Mutating a minibinder against a NUDIX hydrolase

Target, a NUDIX hydrolase: MRVEPRRAASLPAGLRRRPYCGKVPVPTPAPPEGRPPVRPTLRRVDETSAGGLVLDRLGPTARGALIGRMDRRGRLLWSLPKGHVEKGEAEPETAVREVAEETGIRGTVVGKLGAIDFWFVADGRRVHKTVHHYLLVADDPVHGLELSDADVEVSEVAWVPLAELAGRLAYADERRLLERVPALLAETA

Starting minibinder, 63 residues: MEWLEDEVKGRDYYTVEDKQGLEWEIFIKEETGEAIVLPEDGRYYKFIAKDEDPLEKALEIIN

Computed backbone of the complex, before any changes:
């Protein structure tokens, strides 16, 4: 006989099934009186951003620049620099500009790492954000990291050895972008 | 974050801490394969699992 819950017997380590207690964001207080659809009323917008990983050199001893942002619990979360693609700007140009703005390092595009997407809510809108990531190499490897005063969300910047990047990055989708790095380095593009 | 409550109400609910110590919430509607996955930083991921286990796909997003 098949039970109603399809996975009640066991769960992967660290995963806990829980009663829902509320406090997840509510899209609107106005439930539909009629019939479907009763989905949230927040307007969807699409945003495109670009950024990437700048290496101080090409090769296995390279270090990449990461930015750190404090979360609501005071934890420093490491991620790749990125920002909105401006009108009239191509994605690789945005990547170069945003990496420079957030880390102080001007670089040249080696190739594309990939794209990731996620959602968030801002200003009463549901935002679907797509971020195109590029691999860059620093134009001047002796130039030091500079924390941007204009981006108050960024609390720290650091050079991180290539082998340690996956352990430092907060999000799995950004960690998966790193899988492309060996192939791009081998192409010597 | 109150704007998702109607979407997640009544779904199976899970929490997990990833290897970086970030806490995630997972909401799954088993009947449709719909899932919403949220880290604690305000972003969220949303998909419909058609020919795969929605919980396994959520864990791939997290890990």
């Amino acid at each position: 006989m098949r039970v109603e819950p399809r996975r009640a017997a066991s769960l992967p380590a660290g995963l806990r099934r829980r009663p829902y207690c509320g406090k997840v964001p509510v899209p609107t207080p106005a439930p539909p009186e009629g019939r479907p659809p009763v989905r949230p009323t927040l307007r969807r917008v699409d945003e495109t951003s670009a950024g990437g990983l700048v290496l101080d050199r090409l090769g296995p001893t390279a270090r990449g620049a990461l930015i750190g942002r404090m979360d609501r619990r005071g934890r420093l979360l490491w991620s790749l620099p990125k920002g909105h693609v401006e009108k009239g700007e191509a994605e690789p140009e945005t990547a170069v500009r945003e990496v420079a703005e957030e880390t102080g390092i001007r670089g040249t595009v080696v190739g594309k790492l990939g794209a990731i997407d996620f959602w968030f809510v801002a200003d009463g809108r549901r935002v679907h954000k797509t971020v195109h990531h590029y691999l860059l190499v620093a134009d001047d490897p002796v130039h030091g990291l500079e924390l941007s005063d204009a981006d108050v969300e960024v609390s720290e910047v650091a050079w991180v050895p290539l082998a340690e990047l996956a352990g430092r990055l907060a999000y799995a989708d950004e960690r998966r972008l790193l899988e492309r790095v060996p192939a791009l380095l081998a192409e010597t593009a | 974050m109150e704007w998702l409550e109607d979407e997640v109400k009544g779904r199976d609910y899970y929490t997990v801490e990833d290897k970086q110590g970030l806490e995630w919430e997972i909401f799954i509607k088993e009947e449709t394969g719909e899932a919403i996955v949220l880290p604690e930083d305000g972003r969220y991921y949303k998909f419909i699992a058609k020919d795969e286990d929605p919980l396994e796909k959520a864990l791939e997003i997290i890990n």

The site is rich in arginine and aromatic residues. The binder's first strand pairs with a target loop at Arg16 and Arg18, its fourth strand pairs with target Trp119, and several of its side chains gather around target Tyr171. No binding has been measured, and every structure and outcome here is a computed prediction. Each round mutates the current lead, the best binder so far.

Problem. Glu2, in the binder's first helix, rests against target Val26. What happens with tyrosine in place of Glu2?

Solution. The calculation is indifferent, and the lead stays. Tyr2 finds no steady partner, which suggests that the Val26 contact matters little.

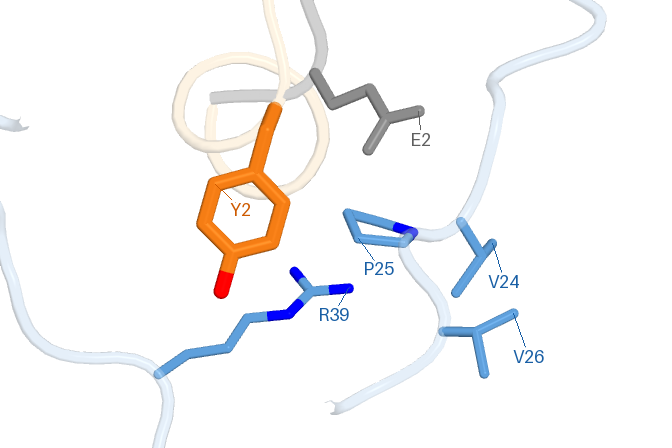
Tyrosine (orange) in place of Glu2 (gray), with target Val24, Pro25, Val26 and Arg39 in blue. Throughout, dashed lines are the polar contacts of just the one model drawn; the text counts only contacts that most of the models share.

Problem. Glu7, in the same helix, has no steady target contact. How does aspartate in place of Glu7 fare?

Solution. It is neither favored nor disfavored, and Glu7 stays. The shorter acid also lacks a lasting contact, probably leaving little to gain or lose.

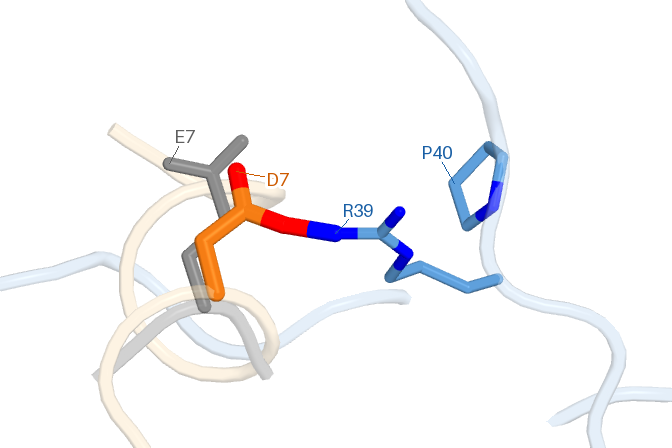
Aspartate in place of Glu7, with target Arg39 and Pro40.

Problem. Glu60, in the second helix, hydrogen-bonds through its backbone to target Arg176. What does arginine in place of Glu60 do?

Solution. The calculation shows no real preference, so the lead is unchanged. The bond survives the charge reversal, presumably because it needs no particular side chain.

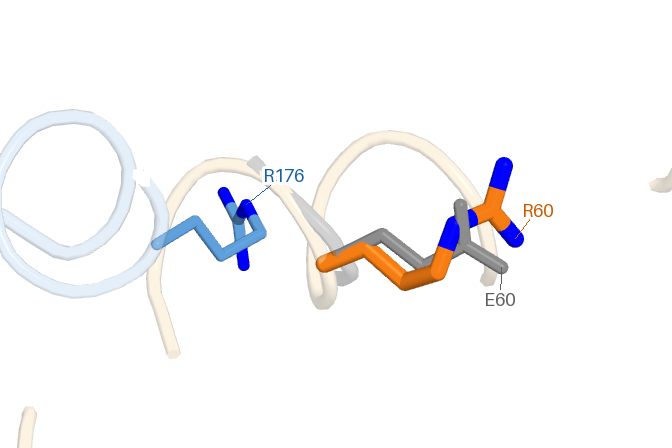
Arginine in place of Glu60, with target Arg176.

Problem. Pro54, in the second helix, only grazes target Arg7. What follows from glutamate in place of Pro54?

Solution. The mutation is strongly disfavored and is dropped. The binder can no longer be placed reliably on the target. So faint a contact does not explain this, but the rigid proline may help set the start of the helix.

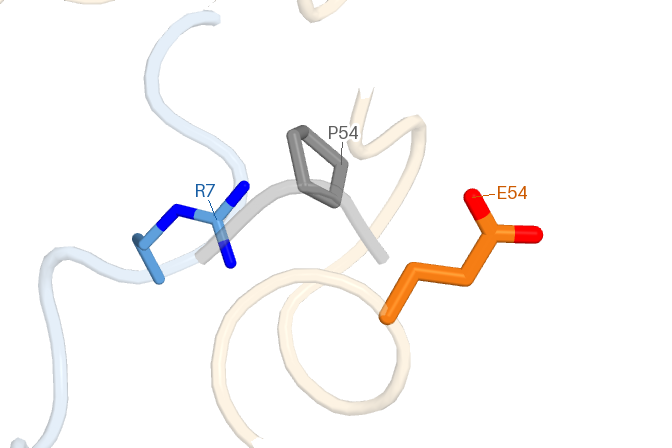
Glutamate in place of Pro54, laid onto the earlier pose, with target Arg7.

Problem. Thr15, in the first strand, pairs with the backbone of target Arg16, and both touches and hydrogen-bonds to target Arg18. What of aspartate in place of Thr15?

Solution. The two come out about even, and Thr15 stays. Aspartate keeps the pairing and forms salt bridges with both arginines. These may only repay the cost of drawing charges out of water.

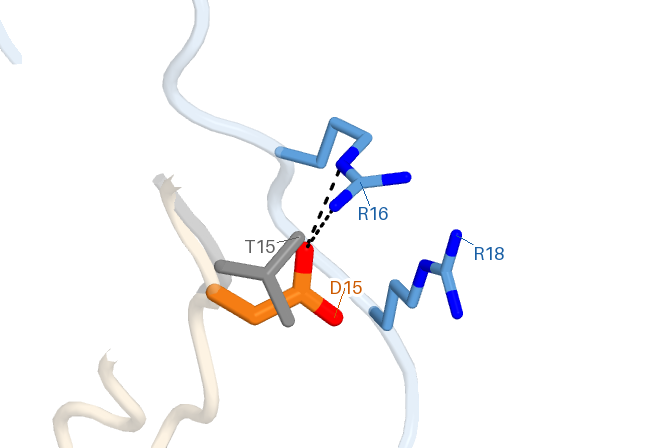
Aspartate in place of Thr15, with target Arg16 and Arg18.

Problem. Loop residue Glu30 lies against target Arg6 and forms a salt bridge with target Arg7. How does glycine in place of Glu30 compare?

Solution. It makes little difference and is not adopted. Gly30 forms a backbone hydrogen bond with target Val3, perhaps offsetting the lost side-chain contacts.

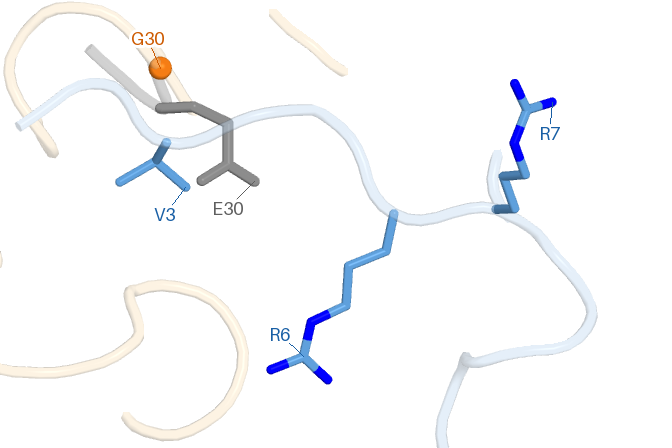
Glycine in place of Glu30, with target Val3, Arg6 and Arg7.

Problem. Trp3, in the first helix, sits against target Leu42 and Val121, while loop residue Gln20 skims the target around Gly167 and Ala170. What happens with tyrosine in place of Trp3 and methionine in place of Gln20?

Solution. The pair is favored by the calculation and enters the lead. Tyr3 keeps both partners, and Met20 settles against target Gly167 and Ala170. A nonpolar chain may suit that patch, though neither mutation can be credited alone.

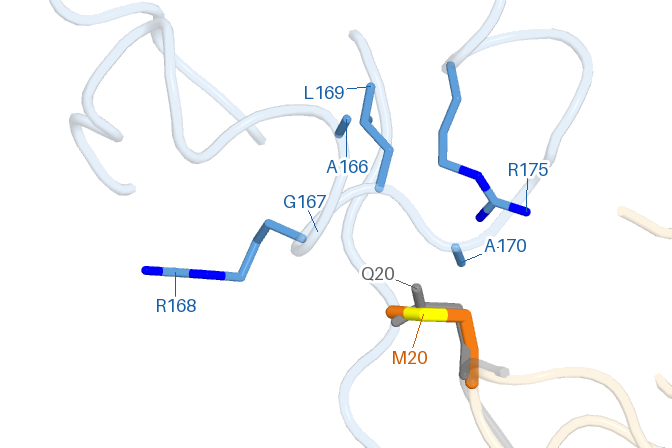
Methionine in place of Gln20, with target Gly167, Leu169, Ala170 and Arg175.

Problem. Pro39, in the third strand, leans on target Tyr171. What is the effect of asparagine in place of Pro39?

Solution. The calculation favors it, and it is carried forward. Asn39 hydrogen-bonds to that tyrosine, a plausible source of the gain, although contacts also shift elsewhere.

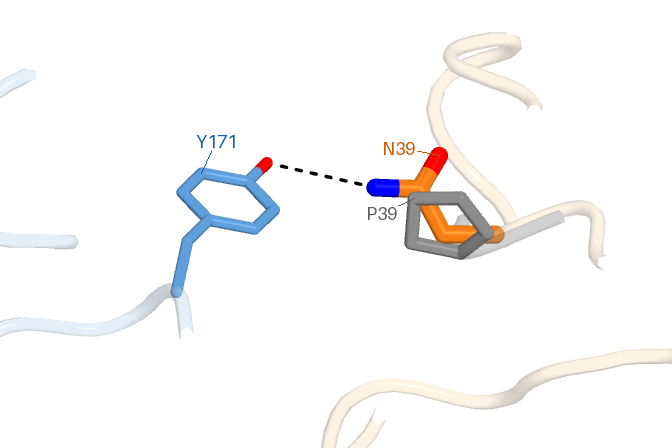
Asparagine in place of Pro39, with target Tyr171.

Problem. In the first strand, Thr15 bonds to target Arg16 and Arg18, and Asp18 brushes target Ala170. How do glutamate in place of Thr15 and isoleucine in place of Asp18 fare?

Solution. Together they are disfavored, and neither is kept. Glu15 forms salt bridges with both arginines but loses the backbone pairing, and Ile18 has no steady contact. The strand may be disturbed, but this round cannot say by which mutation.

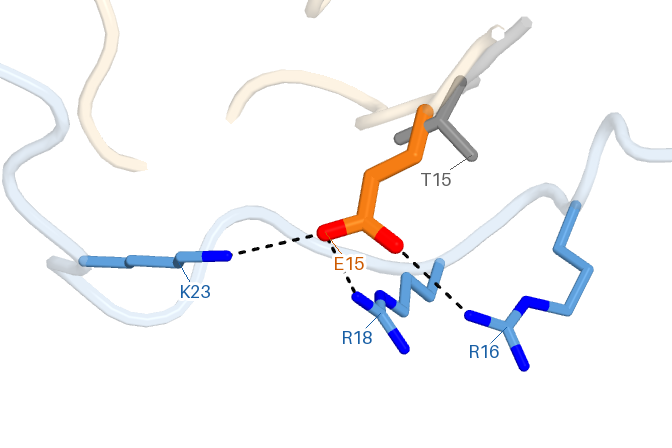
Glutamate in place of Thr15, with target Arg16, Arg18 and Lys23.

Problem. Binder Tyr3 touches target Leu42 and Val121, and binder Met20 touches target Ala170. What comes of isoleucine in place of Tyr3 and glutamate in place of Met20?

Solution. The result is level with the current lead, which stays. Ile3 keeps both partners and adds target Arg126, while Glu20 lies against target Leu77 and Ala170. Preserved packing may explain the tolerance.

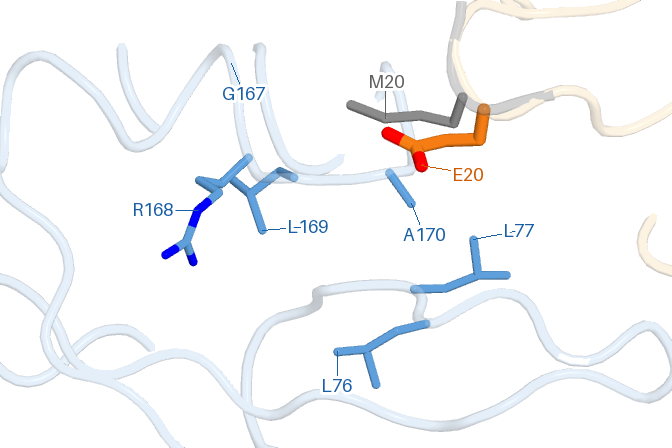
Glutamate in place of Met20, with target Leu77, Gly167, Leu169 and Ala170.

Problem. Arg43, in the fourth strand, lies against target Phe118 and Tyr171, near the like charge of target Lys82. What does phenylalanine in place of Arg43 do?

Solution. The calculation strongly disfavors it, so Arg43 remains. The ring touches target Phe118 and Phe120 but not Tyr171, and binder Tyr44 loses target Phe120. Arginine's reach seems to matter more than the nearby repulsion.

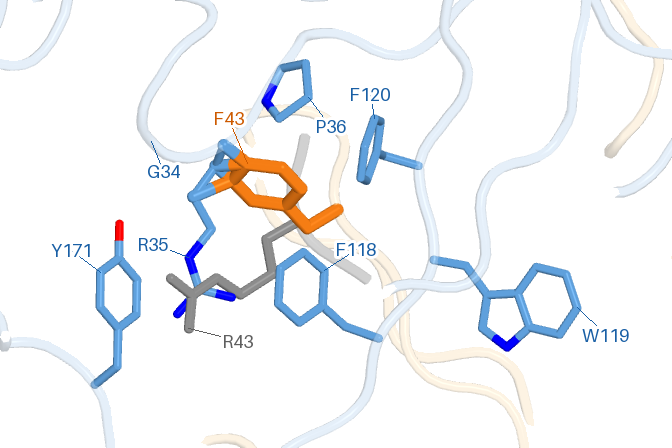
Phenylalanine in place of Arg43, with target Phe118, Phe120 and Tyr171.

Problem. Binder Tyr3 meets target Leu42 and Val121. Lys46, in the fourth strand, rests on target Trp119 near the positive target Arg126. What happens with threonine in place of Tyr3 and glutamate in place of Lys46?

Solution. This pair is disfavored and set aside. Glu46 adds a hydrogen bond to target Trp119, while Thr3 trades both partners for target Pro40. Threonine may be too small for the hydrophobic patch, but the two effects cannot be separated.

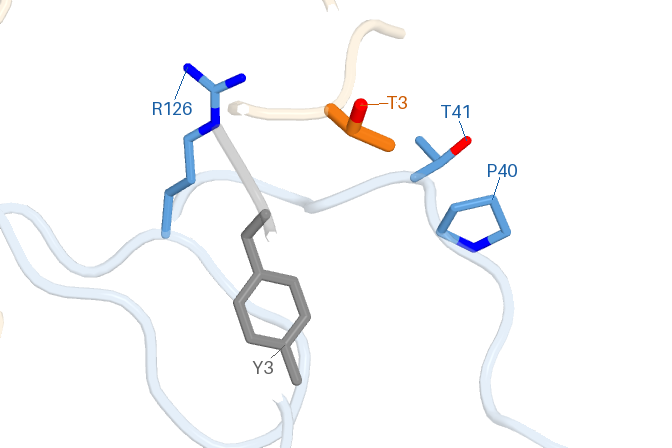
Threonine in place of Tyr3, the old binder laid onto the new pose, with target Pro40, Thr41 and Arg126.

Problem. Gly42, in the fourth strand, makes only glancing contact with target Trp119 and Phe120. How does phenylalanine in place of Gly42 compare?

Solution. It is heavily disfavored by the calculation, and glycine stays. The ring reaches target Pro27 and Arg72, while binder Tyr3 loses target Val121 and binder Gly21 loses its bond to target Arg73. The position probably needs glycine's small size or backbone freedom.

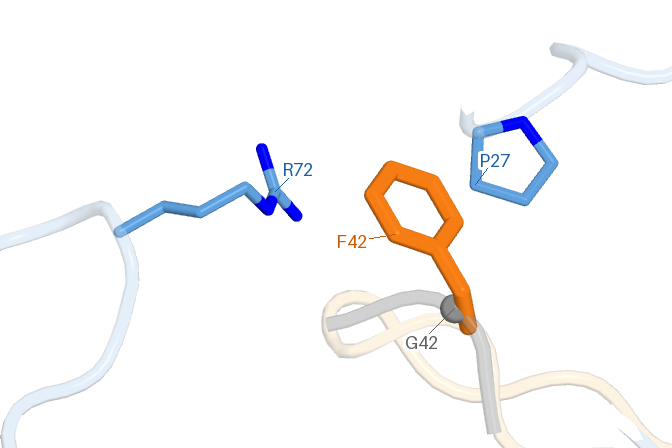
Phenylalanine in place of Gly42, with target Pro27 and Arg72.

Problem. Asp12, in the first strand, has no steady target contact in the current lead. What about glutamate in place of Asp12?

Solution. Neither version is preferred, so Asp12 is retained. Glu12 forms a salt bridge with target Arg17, perhaps too exposed to water to add much.

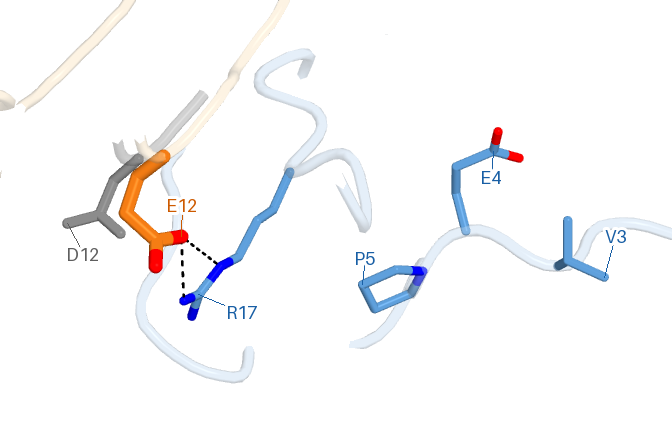
Glutamate in place of Asp12, with target Val3, Glu4, Pro5 and Arg17.

Problem. Glu5, in the first helix, touches target Lys23, and Ile61, in the second, just reaches target Ala172 and Arg176. What follows from aspartate in place of Glu5 and proline in place of Ile61?

Solution. The calculation disfavors the pair, and the lead stands. Asp5 hydrogen-bonds to target Tyr20 and touches target Gly22 and Lys23, while Pro61 grazes target Ala172. Binder Trp24, Leu59 and Asn63 lose contacts. Proline may distort the helix, though it is not tested alone.

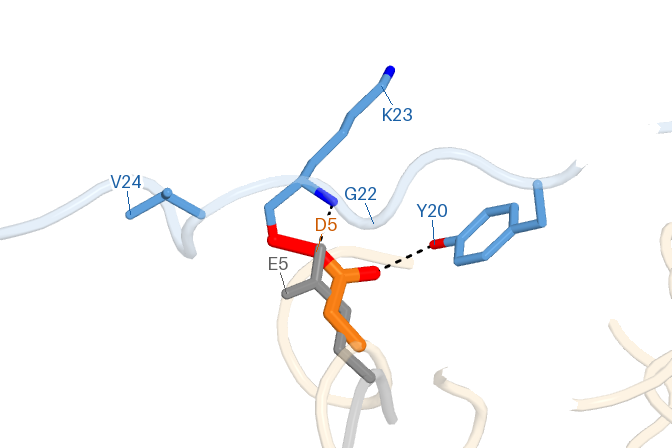
Aspartate in place of Glu5, with target Tyr20, Gly22 and Lys23.

Problem. Loop residue Asp41 sits near the like charge of target Asp71. What does glutamate in place of Asp41 do?

Solution. It is favored by the calculation and joins the lead. Glu41 remains near that acid but hydrogen-bonds to target Tyr171, as Asp41 does in the starting design. The longer chain may reach the tyrosine more easily in this lead.

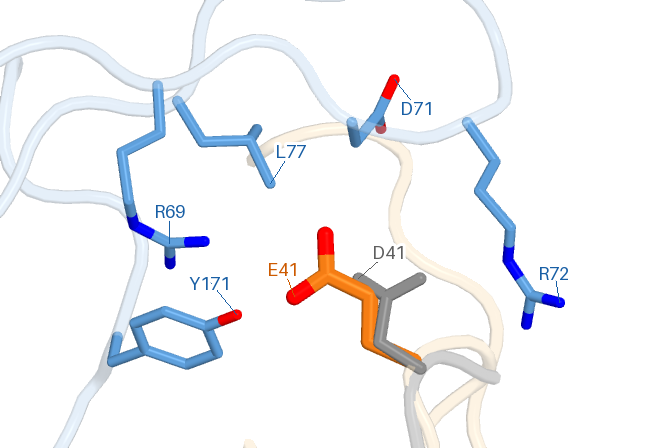
Glutamate in place of Asp41, with target Asp71, Arg72 and Tyr171.

Problem. Binder Thr15 still pairs with target Arg16 and bonds to target Arg18. How does glutamate in place of Thr15 fare alone?

Solution. The outcome is essentially unchanged, and threonine stays. Glu15 keeps the backbone pairing and forms salt bridges with both arginines. This suggests that the earlier setback comes from binder Ile18 or from the combination.

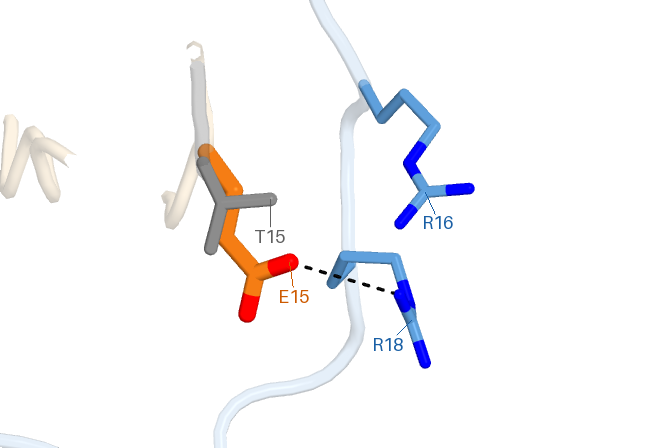
Glutamate in place of Thr15, with target Arg16 and Arg18.

The best design carries Tyr3, Met20, Asn39 and Glu41, and the calculation strongly favors it over the start.

Its sequence: MEYLEDEVKGRDYYTVEDKMGLEWEIFIKEETGEAIVLNEEGRYYKFIAKDEDPLEKALEIIN

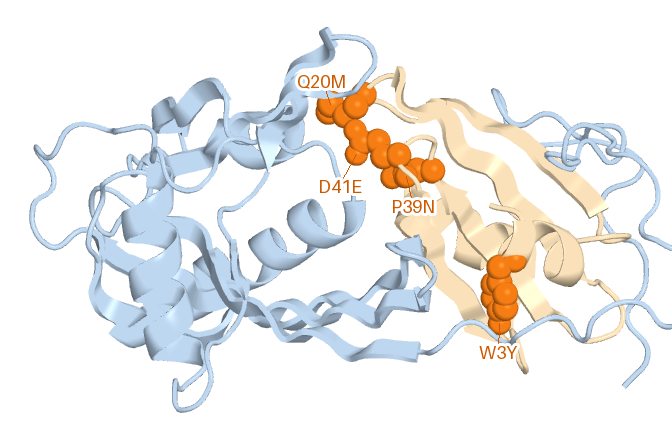
The final complex, with the target pale blue, the binder pale orange and the side chains that differ from the start as orange spheres.

The predictions favor a binder held by backbone pairing in two places: its Tyr13 and Thr15 with target Arg18 and Arg16, and its Tyr44 with target Trp119. Binder Tyr14, Val16, Leu55 and Leu59 supply nonpolar cover for target Leu15. Around target Tyr171, the preferred binder residues are arginine at 43, which also forms a salt bridge with target Asp173, glutamate at 41, and asparagine at 39, although Asn39 has no steady contact in the final complex. Binder position 3 appears to suit a sizeable hydrophobic side chain, and position 20 one that can lie against target Ala170.

Added salt bridges along the binder's first strand bring no predicted gain. The predictions argue against bulk at Gly42, phenylalanine in place of Arg43 and glutamate in place of Pro54. Less certainly, since each comes paired with another mutation, they also discourage isoleucine at 18, threonine at 3 and proline at 61.